# Designing an antibody Fv against an Anaerococcus Se/S carrier-like protein

The target is a putative Se/S carrier protein-like domain-containing protein from Anaerococcus, possibly a single domain of it.

Target sequence: MKLVAGFDTTNDALLMENFCKNKKINGELIPVPEEFGAGCGLAFRFDDENFEKIKKILNDENISYKILKILDI

Starting Fv: VH: QVQLVQSGAEVKKPGASVKVSCKASGYTSTSYWINWVRQAPRQGLEWMGMISFEDGETRYAQKFKDRVTMTRDTSTSTVYMELSSLRSEDTAVYYCARLNVVTRNGEATAYWGQGTLVTVSS VL: DIVMTQTPLSLSVTPGQPASISCRSSESLLQRPDLLPLYWYLHKPGQPPQLLIYLLSKRASGVPDRFSGSGSGTDFTLKISRVEAEDVGVYYCMQRVQGPLTFGGGTKVEIK

This is the structural model for those sequences.
Amino acid sequence: MKLVAGFDTTNDALLMENFCKNKKINGELIPVPEEFGAGCGLAFRFDDENFEKIKKILNDENISYKILKILDI
Amino acid sequence: QVQLVQSGAEVKKPGASVKVSCKASGYTSTSYWINWVRQAPRQGLEWMGMISFEDGETRYAQKFKDRVTMTRDTSTSTVYMELSSLRSEDTAVYYCARLNVVTRNGEATAYWGQGTLVTVSS
Amino acid sequence: DIVMTQTPLSLSVTPGQPASISCRSSESLLQRPDLLPLYWYLHKPGQPPQLLIYLLSKRASGVPDRFSGSGSGTDFTLKISRVEAEDVGVYYCMQRVQGPLTFGGGTKVEIK
Repeated sequence: MKLVAGFDTTNDALLMENFCKNKKINGELIPVPEEFGAGCGLAFRFDDENFEKIKKILNDENISYKILKILDI
Repeated sequence: QVQLVQSGAEVKKPGASVKVSCKASGYTSTSYWINWVRQAPRQGLEWMGMISFEDGETRYAQKFKDRVTMTRDTSTSTVYMELSSLRSEDTAVYYCARLNVVTRNGEATAYWGQGTLVTVSS
Repeated sequence: DIVMTQTPLSLSVTPGQPASISCRSSESLLQRPDLLPLYWYLHKPGQPPQLLIYLLSKRASGVPDRFSGSGSGTDFTLKISRVEAEDVGVYYCMQRVQGPLTFGGGTKVEIK
């Protein structure tokens, strides 16, 4: 099970990738999973299994995303 | 095997509405979105919007926002696209589709319904 | 909305010869080519469209290696190294960089 973020634009997906690199949060951009109705074809998969820690960091830093889901990928 | 099967062709008068169905089969998951794409005669493909089968959330292209309604019926694994206030330029083949599905091998594919011809004429 | 413009409108190709189809976007798309959400579909007569290329250059499941996608900025290309009879149909590019999803106008490929 992995936490995955979806976005309205590819620019937002790239901003998430850069944010995670700067904060040393492991993850990568992936093709958007079908479970998402995000507006763009990219999603970000977090490799850290502490989902609540990740959600808190994203909220505290006000990082833009459209949707978060936990997926078996 | 994954299939999307659509309702049959329809003939409508201007001002009427049409409701096209798209039944999904061969799926074990409900976590997917169905896109609606149309093609008018001698025209290209045009994205109309999408609906989540799981929770019914919809997203509509701005051009169609005021005239399109998408719904789903979980008991029959069916989604619907209804287009109102039809005009002659709405004559088209309407497709339901899963545009980008990741396979077990990590590659991608797409699944499209067979298309539904809607003809709008006086 | 991002407008996708395809050229040519049609091609007539001798079997075994290459074909090249151009798709141009109305604004510069993402400059990360390994992850650019640009897609190519083939609409064969009497069939629904099928996915050929996703993420600019990756072939979809079951697509032969004679199909390749490339490009950057506003200019994108689908190449068929050796056209076969089964390749007849209308080819569409599509972008998913941002909503709404938009398709190119199509390029019809015929065998002469």

The site centres on a target loop running from V32 to G41, acidic at E34 and E35 and rich in small residues from G37 onward. Beside it lie the target's hydrophobic strand residues L29, P31 and L42, and its helical T10, N11, L14 and E17.

Binder residues are marked VH or VL and numbered sequentially along each chain. All structures and binding changes here are computational predictions, not measurements. Each candidate is built from, and compared with, the template: the best design so far.

## Candidate 1: VH W33Y/V101H, VL R96L

VH W33 (CDR-H1) hydrogen-bonds to the backbone of target E35, VH V101 (CDR-H3) grazes target E34, and VL R96 (CDR-L3) contacts target A38, C40 and G41. Carrying these substitutions, the binder is predicted to be about unchanged in binding, and the template stays. Histidine gains a hydrogen bond to target E34, perhaps offsetting those lost to E35 and A38.

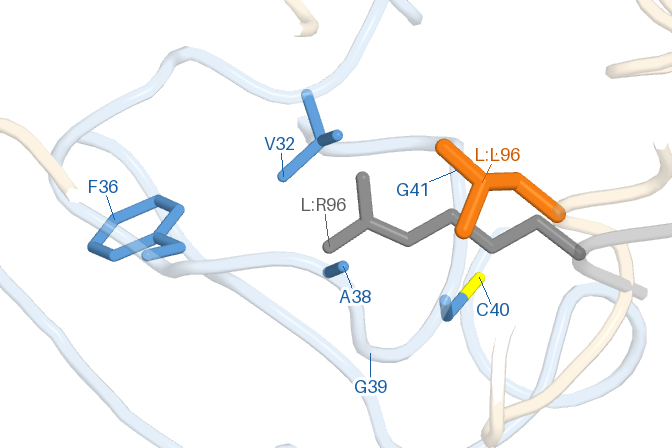
VL R96L near target V32, F36 and A38 to G41, with the old side chain gray, the new one orange and the target blue. In every panel, a dashed line is a polar contact in that particular model; a bond that most other predictions lack is treated as absent in the text.

## Candidate 2: VL G99L

VL G99 (CDR-L3) only brushes target G39. The sequence containing leucine is predicted to bind more tightly and becomes the template. Leucine rests against target G39, probably filling space that the facing glycines leave empty.

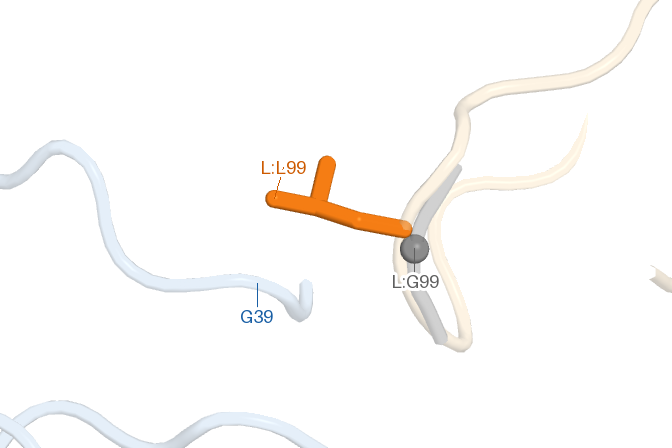
VL G99L beside target G39.

## Candidate 3: VH R59W, VL V97I

VH R59 (CDR-H2) forms a salt bridge with target D8 and hydrogen-bonds to the G37 backbone. VL V97 (CDR-L3) pairs backbone to backbone with target T10. The prediction is a poorer binder than the template. All these bonds disappear, so either substitution could be responsible.

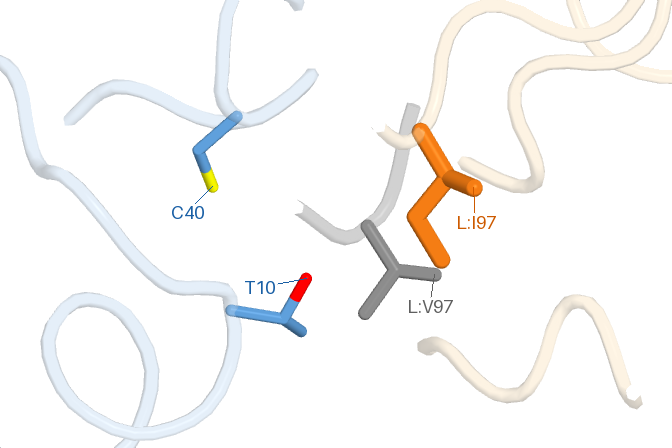
VL V97I near target T10 and C40.

## Candidate 4: VH W33L/R98H

VH W33 lies along target E35 to G37, and VH R98 (CDR-H3) forms a salt bridge with target E34. Predicted binding suffers greatly. Leucine touches target G37 and A38 but cannot donate the hydrogen bond to E35. Histidine, shorter and mostly neutral, loses target E34. Both losses plausibly contribute.

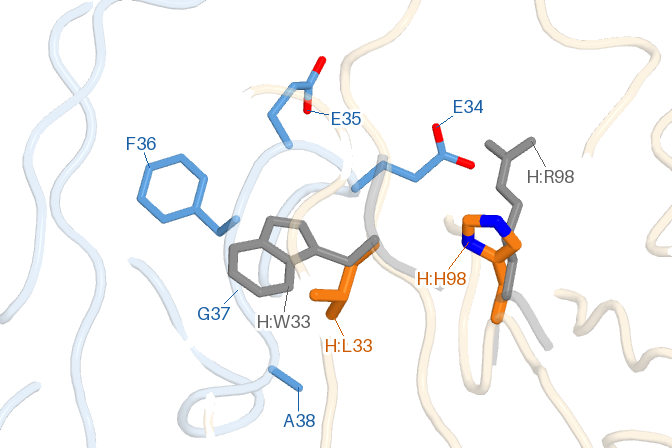
VH W33L/R98H beside target E34 to A38.

## Candidate 5: VH Y32F, VL P33I/L35S

VH Y32 (CDR-H1) touches target E34. In CDR-L1, VL P33 has no lasting contact, while VL L35 sits against target L29 and L42. So altered, the binder is expected to be severely impaired. Phenylalanine keeps its contact, but serine scarcely reaches the hydrophobic patch and the binder shifts position. Lost nonpolar packing is a likely contributor.

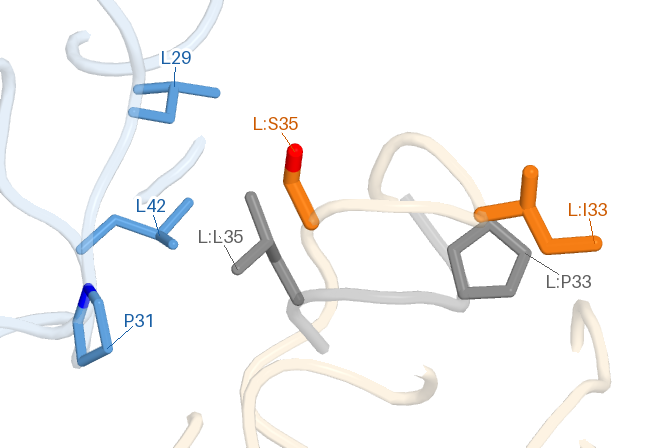
VL P33I/L35S near target L29, P31 and L42.

## Candidate 6: VL R96L

VL R96 lies against target C40 and G41. The sequence with leucine is modelled to bind far more loosely. The backbone bond to target G41 survives, but contact with C40 goes, and VL P37 and V97 release target T10. Arginine may help seat this region. Candidate 1 tolerates the same substitution, so its cost apparently depends on the surrounding sequence.

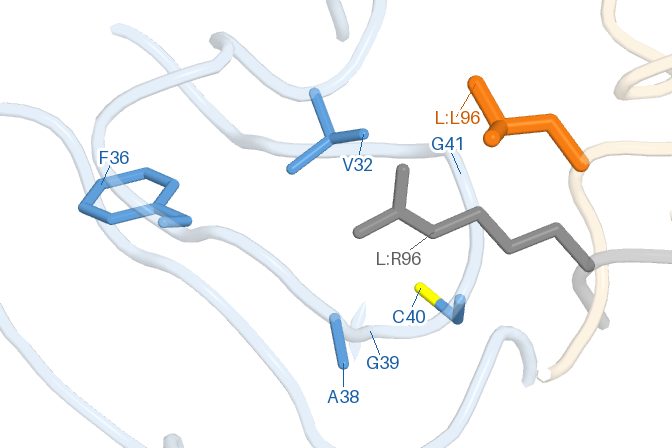
VL R96L near target V32, F36 and A38 to G41.

## Candidate 7: VH R98S, VL Q31M

VH R98 pairs with target E34, while VL Q31 (CDR-L1) has no stable partner. This is expected to be a much poorer binder than the template. No reliable binding arrangement emerges, so blaming the lost charge pair remains an inference.

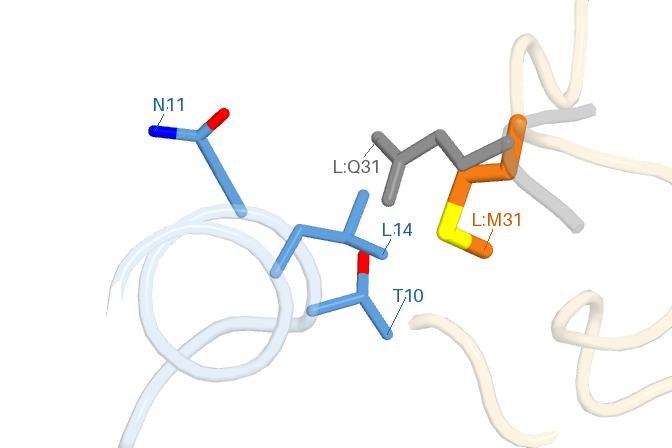
VL Q31M near target T10, N11 and L14.

## Candidate 8: VH Y32F

VH Y32 leans on target E34. With its hydroxyl removed, predicted binding is essentially unaffected, and the template stays. Phenylalanine makes the same contact, suggesting that the ring suffices and that candidate 5 suffers mainly from its VL substitutions.

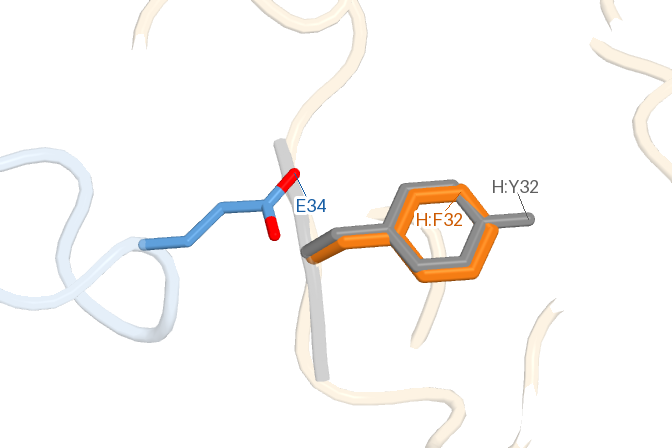
VH Y32F beside target E34.

## Candidate 9: VL L29F/R96Y/L99G

VL L29 (CDR-L1) has no regular contact, VL R96 touches target C40 and G41, and VL L99 covers target G39. With these substitutions, the binder is predicted to be impaired. Tyrosine keeps arginine's contacts and adds target V32 and A38, while glycine trades packing for a backbone bond to G39. Undoing the favorable VL G99L may explain the decline.

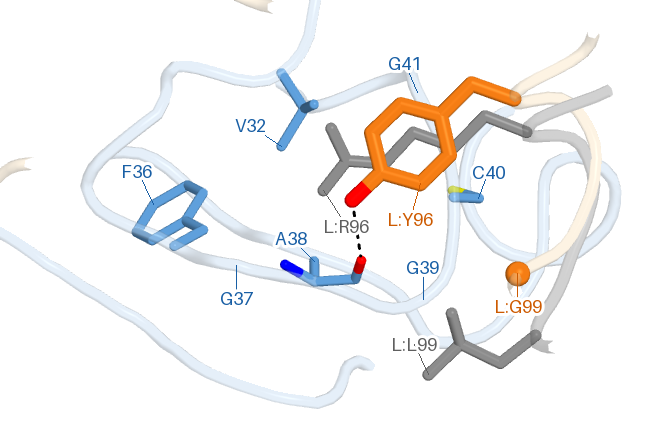
VL R96Y/L99G near target V32 and F36 to G41.

## Candidate 10: VH S29F/Y32F/N100Q

VH S29 (CDR-H1) and VH N100 (CDR-H3) make no consistent contact, and VH Y32 meets target E34. This sequence is computed to bind more tightly and becomes the template. Glutamine hydrogen-bonds to the backbone of target V32, probably helped by its extra methylene. VH F32 retains target E34, and VH F29 stays off the target, though it could act indirectly.

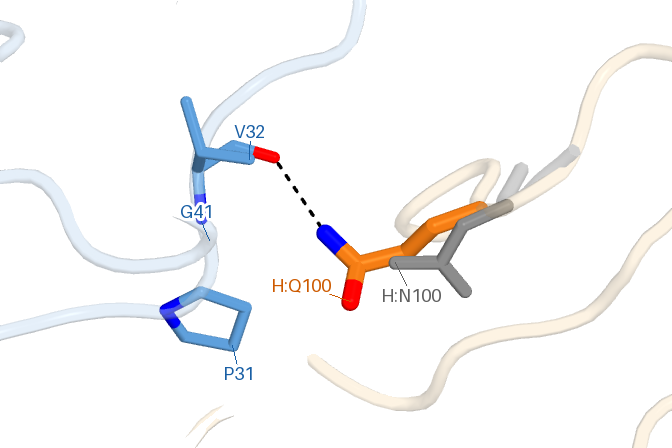
VH N100Q near target P31, V32 and G41.

## Candidate 11: VH F32A, VL V97L

VH F32 contacts target E34, and VL V97 bonds to the backbone of target T10. The model indicates a far poorer binder. Alanine still touches target E34, but leucine loses T10, and VH R59 loses target D8 and G37. As in candidate 3, a larger residue at VL 97 may disturb the backbone pairing, although the missing ring could also matter.

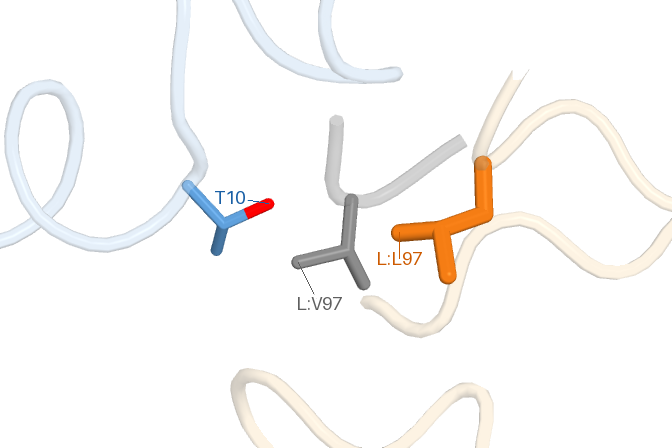
VL V97L beside target T10.

## Candidate 12: VH M50D/R98S, VL Y54F

VH M50 (CDR-H2) rests on target G37, VH R98 pairs with target E34, and framework residue VL Y54 skims target P31. Modelled binding suffers badly. Aspartate bonds to the backbone of target A38 and phenylalanine settles against P31, but the salt bridges to target E34 and D8 vanish. A more negative binder surface probably suits this acidic region poorly.

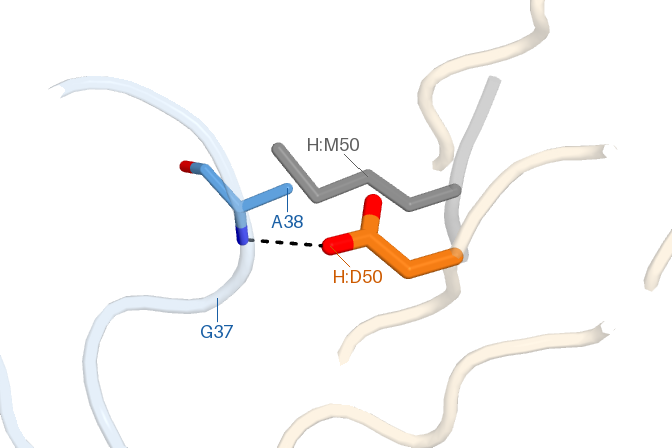
VH M50D beside target G37 and A38.

## Candidate 13: VL L35M/P37L

In CDR-L1, VL L35 covers target L29 and L42, and VL P37 meets target G41 and L42. Carrying both substitutions, the binder is predicted to be greatly impaired. Its placement is too uncertain to assign contacts. Losing proline's rigidity might unsettle the loop, but neither substitution is tested alone.

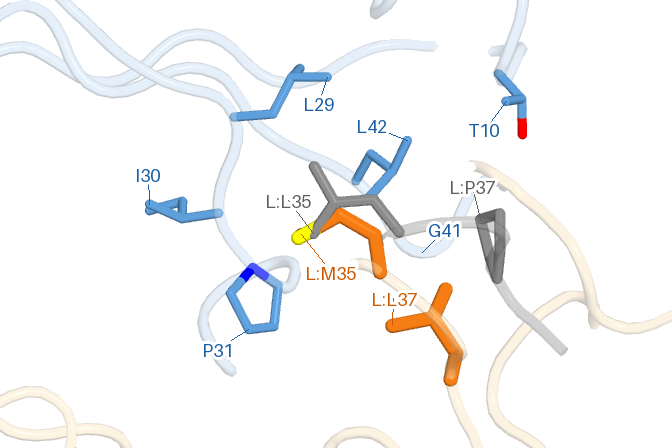
VL L35M/P37L near target T10, L29 to P31, G41 and L42.

## Candidate 14: VH Q100N, VL L56V/L101P

VH Q100 bonds to the backbone of target V32, whereas VL L56 (CDR-L2) and VL L101 (CDR-L3) have no persistent target contact. This sequence is expected to bind much more loosely. None of the new residues holds the target. The lost bond supports a role for glutamine's reach, though proline might also distort CDR-L3.

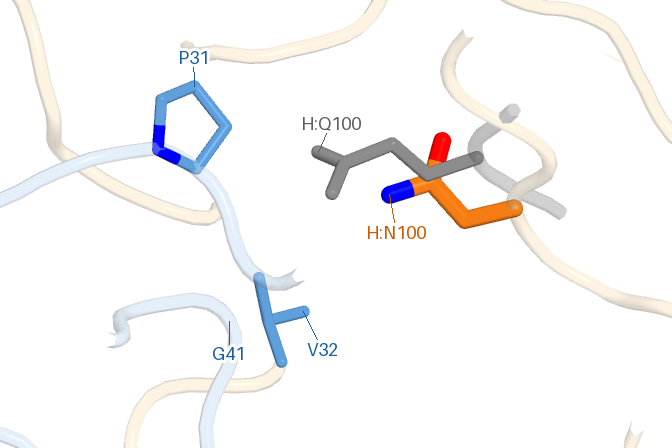
VH Q100N near target P31, V32 and G41.

## Candidate 15: VH M50H/R98Y, VL R32Y

VH M50 touches target G37, while VH R98 and VL R32 (CDR-L1) form salt bridges with target E34 and E17, respectively. The computed result is a far poorer binder, with no dependable placement on the target. Removing the positive partners of both glutamates is a plausible cause.

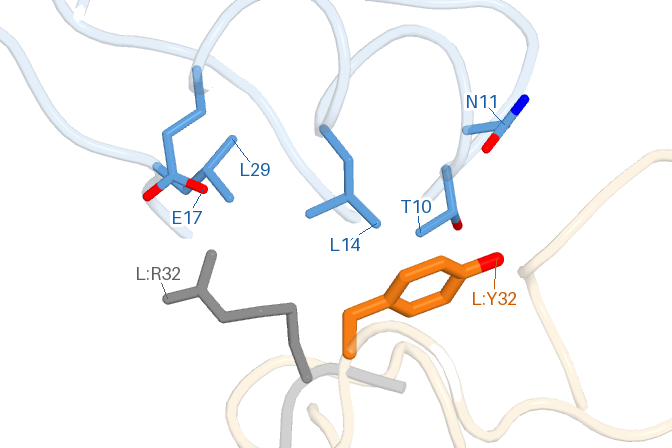
VL R32Y near target T10, N11, L14, E17 and L29.

## Candidate 16: VH S31K, VL L30D

VH S31 (CDR-H1) touches target E35, and VL L30 (CDR-L1) lies against target T10, N11 and L14. Predicted binding improves, and this candidate becomes the template. Aspartate makes no stable contact, while lysine packs against target E35, joined by VH F29 and W33. Positive charge near the acidic loop may help, although lysine forms no salt bridge and neither substitution is isolated.

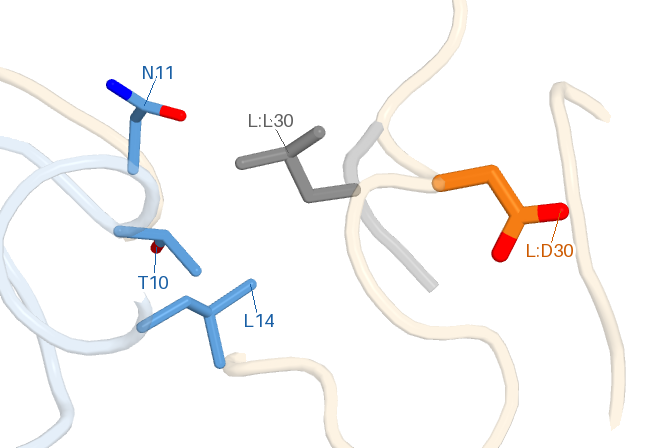
VL L30D near target T10, N11 and L14.

## Candidate 17: VH R98W, VL L35I/Y54W

VH R98 pairs with target E34, VL L35 covers target L29 and L42, and VL Y54 grazes target P31. With these replacements, the binder is modelled as heavily impaired. Isoleucine adds target I30 and VL W54 presses on target P31, but VH W98 hardly reaches target E34, and VH R104 loses its salt bridge to target D72. Extra packing apparently cannot replace these charge pairs.

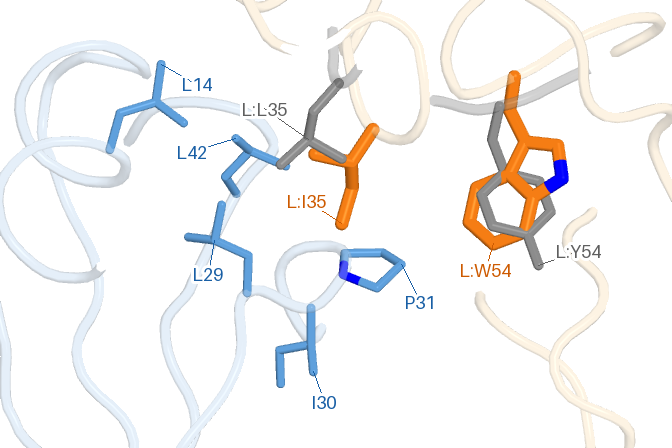
VL L35I/Y54W near target L14, L29 to P31 and L42.

## Candidate 18: VH A108V/A110D

Neither of these CDR-H3 alanines steadily touches the target. Predicted binding suffers when they are replaced. The new residues also stay clear, yet VH K31 loses target E35 and VH R104 loses target D72. Direct contacts do not explain this, though the loop may change shape.

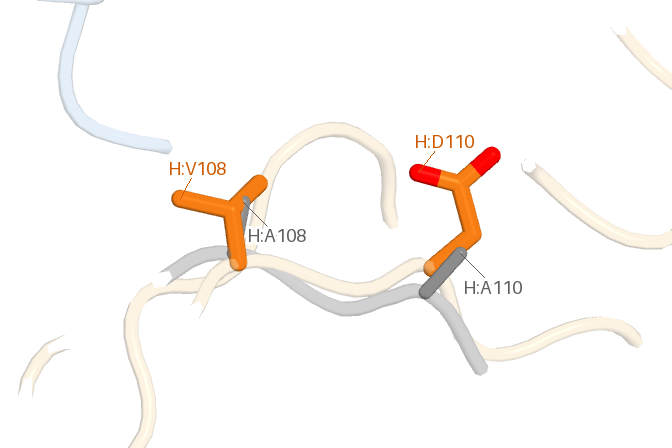
VH A108V/A110D, with no target residue close enough to draw.

## The resulting design

Candidate 16 is the best overall and is predicted to bind far better than the starting Fv, with a confidently modelled interface. It carries VH S29F/S31K/Y32F/N100Q and VL L30D/G99L.

Final Fv: VH: QVQLVQSGAEVKKPGASVKVSCKASGYTFTKFWINWVRQAPRQGLEWMGMISFEDGETRYAQKFKDRVTMTRDTSTSTVYMELSSLRSEDTAVYYCARLQVVTRNGEATAYWGQGTLVTVSS VL: DIVMTQTPLSLSVTPGQPASISCRSSESLDQRPDLLPLYWYLHKPGQPPQLLIYLLSKRASGVPDRFSGSGSGTDFTLKISRVEAEDVGVYYCMQRVQLPLTFGGGTKVEIK

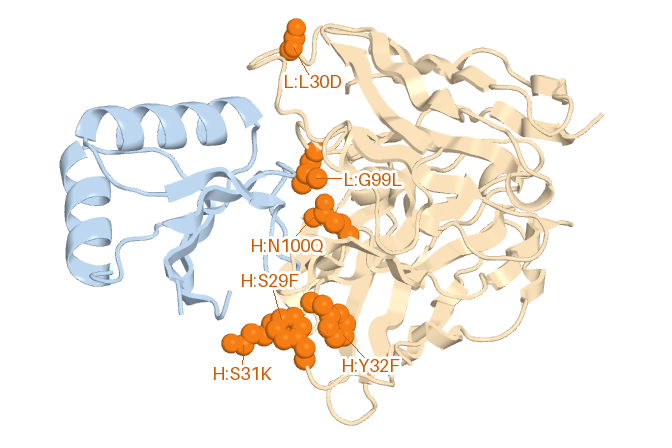
The final complex, with the target pale blue, the binder pale orange and the substituted side chains as orange spheres.

## What this target wants

The predictions favor positive residues facing the target's acids: VH R98 at E34, VH R59 at D8, VH R104 at D72, VL R32 at E17 and possibly VH K31 at E35. Every candidate replacing VH R98 fares far worse, although each also carries other substitutions.

Along the target loop, they favor aromatic rings at VH 32 and 33, glutamine at VH 100 to reach the backbone, and arginine at VL 96. Leucine at VL 99, covering target G39, is the only gain traced to a single substitution. VL L35 and P37 supply nonpolar packing around target L42, and VL V97 holds the backbone of target T10.

The predictions argue against enlarging VL 97, placing a small polar residue at VL 35, or giving up salt bridges for extra hydrophobic contact.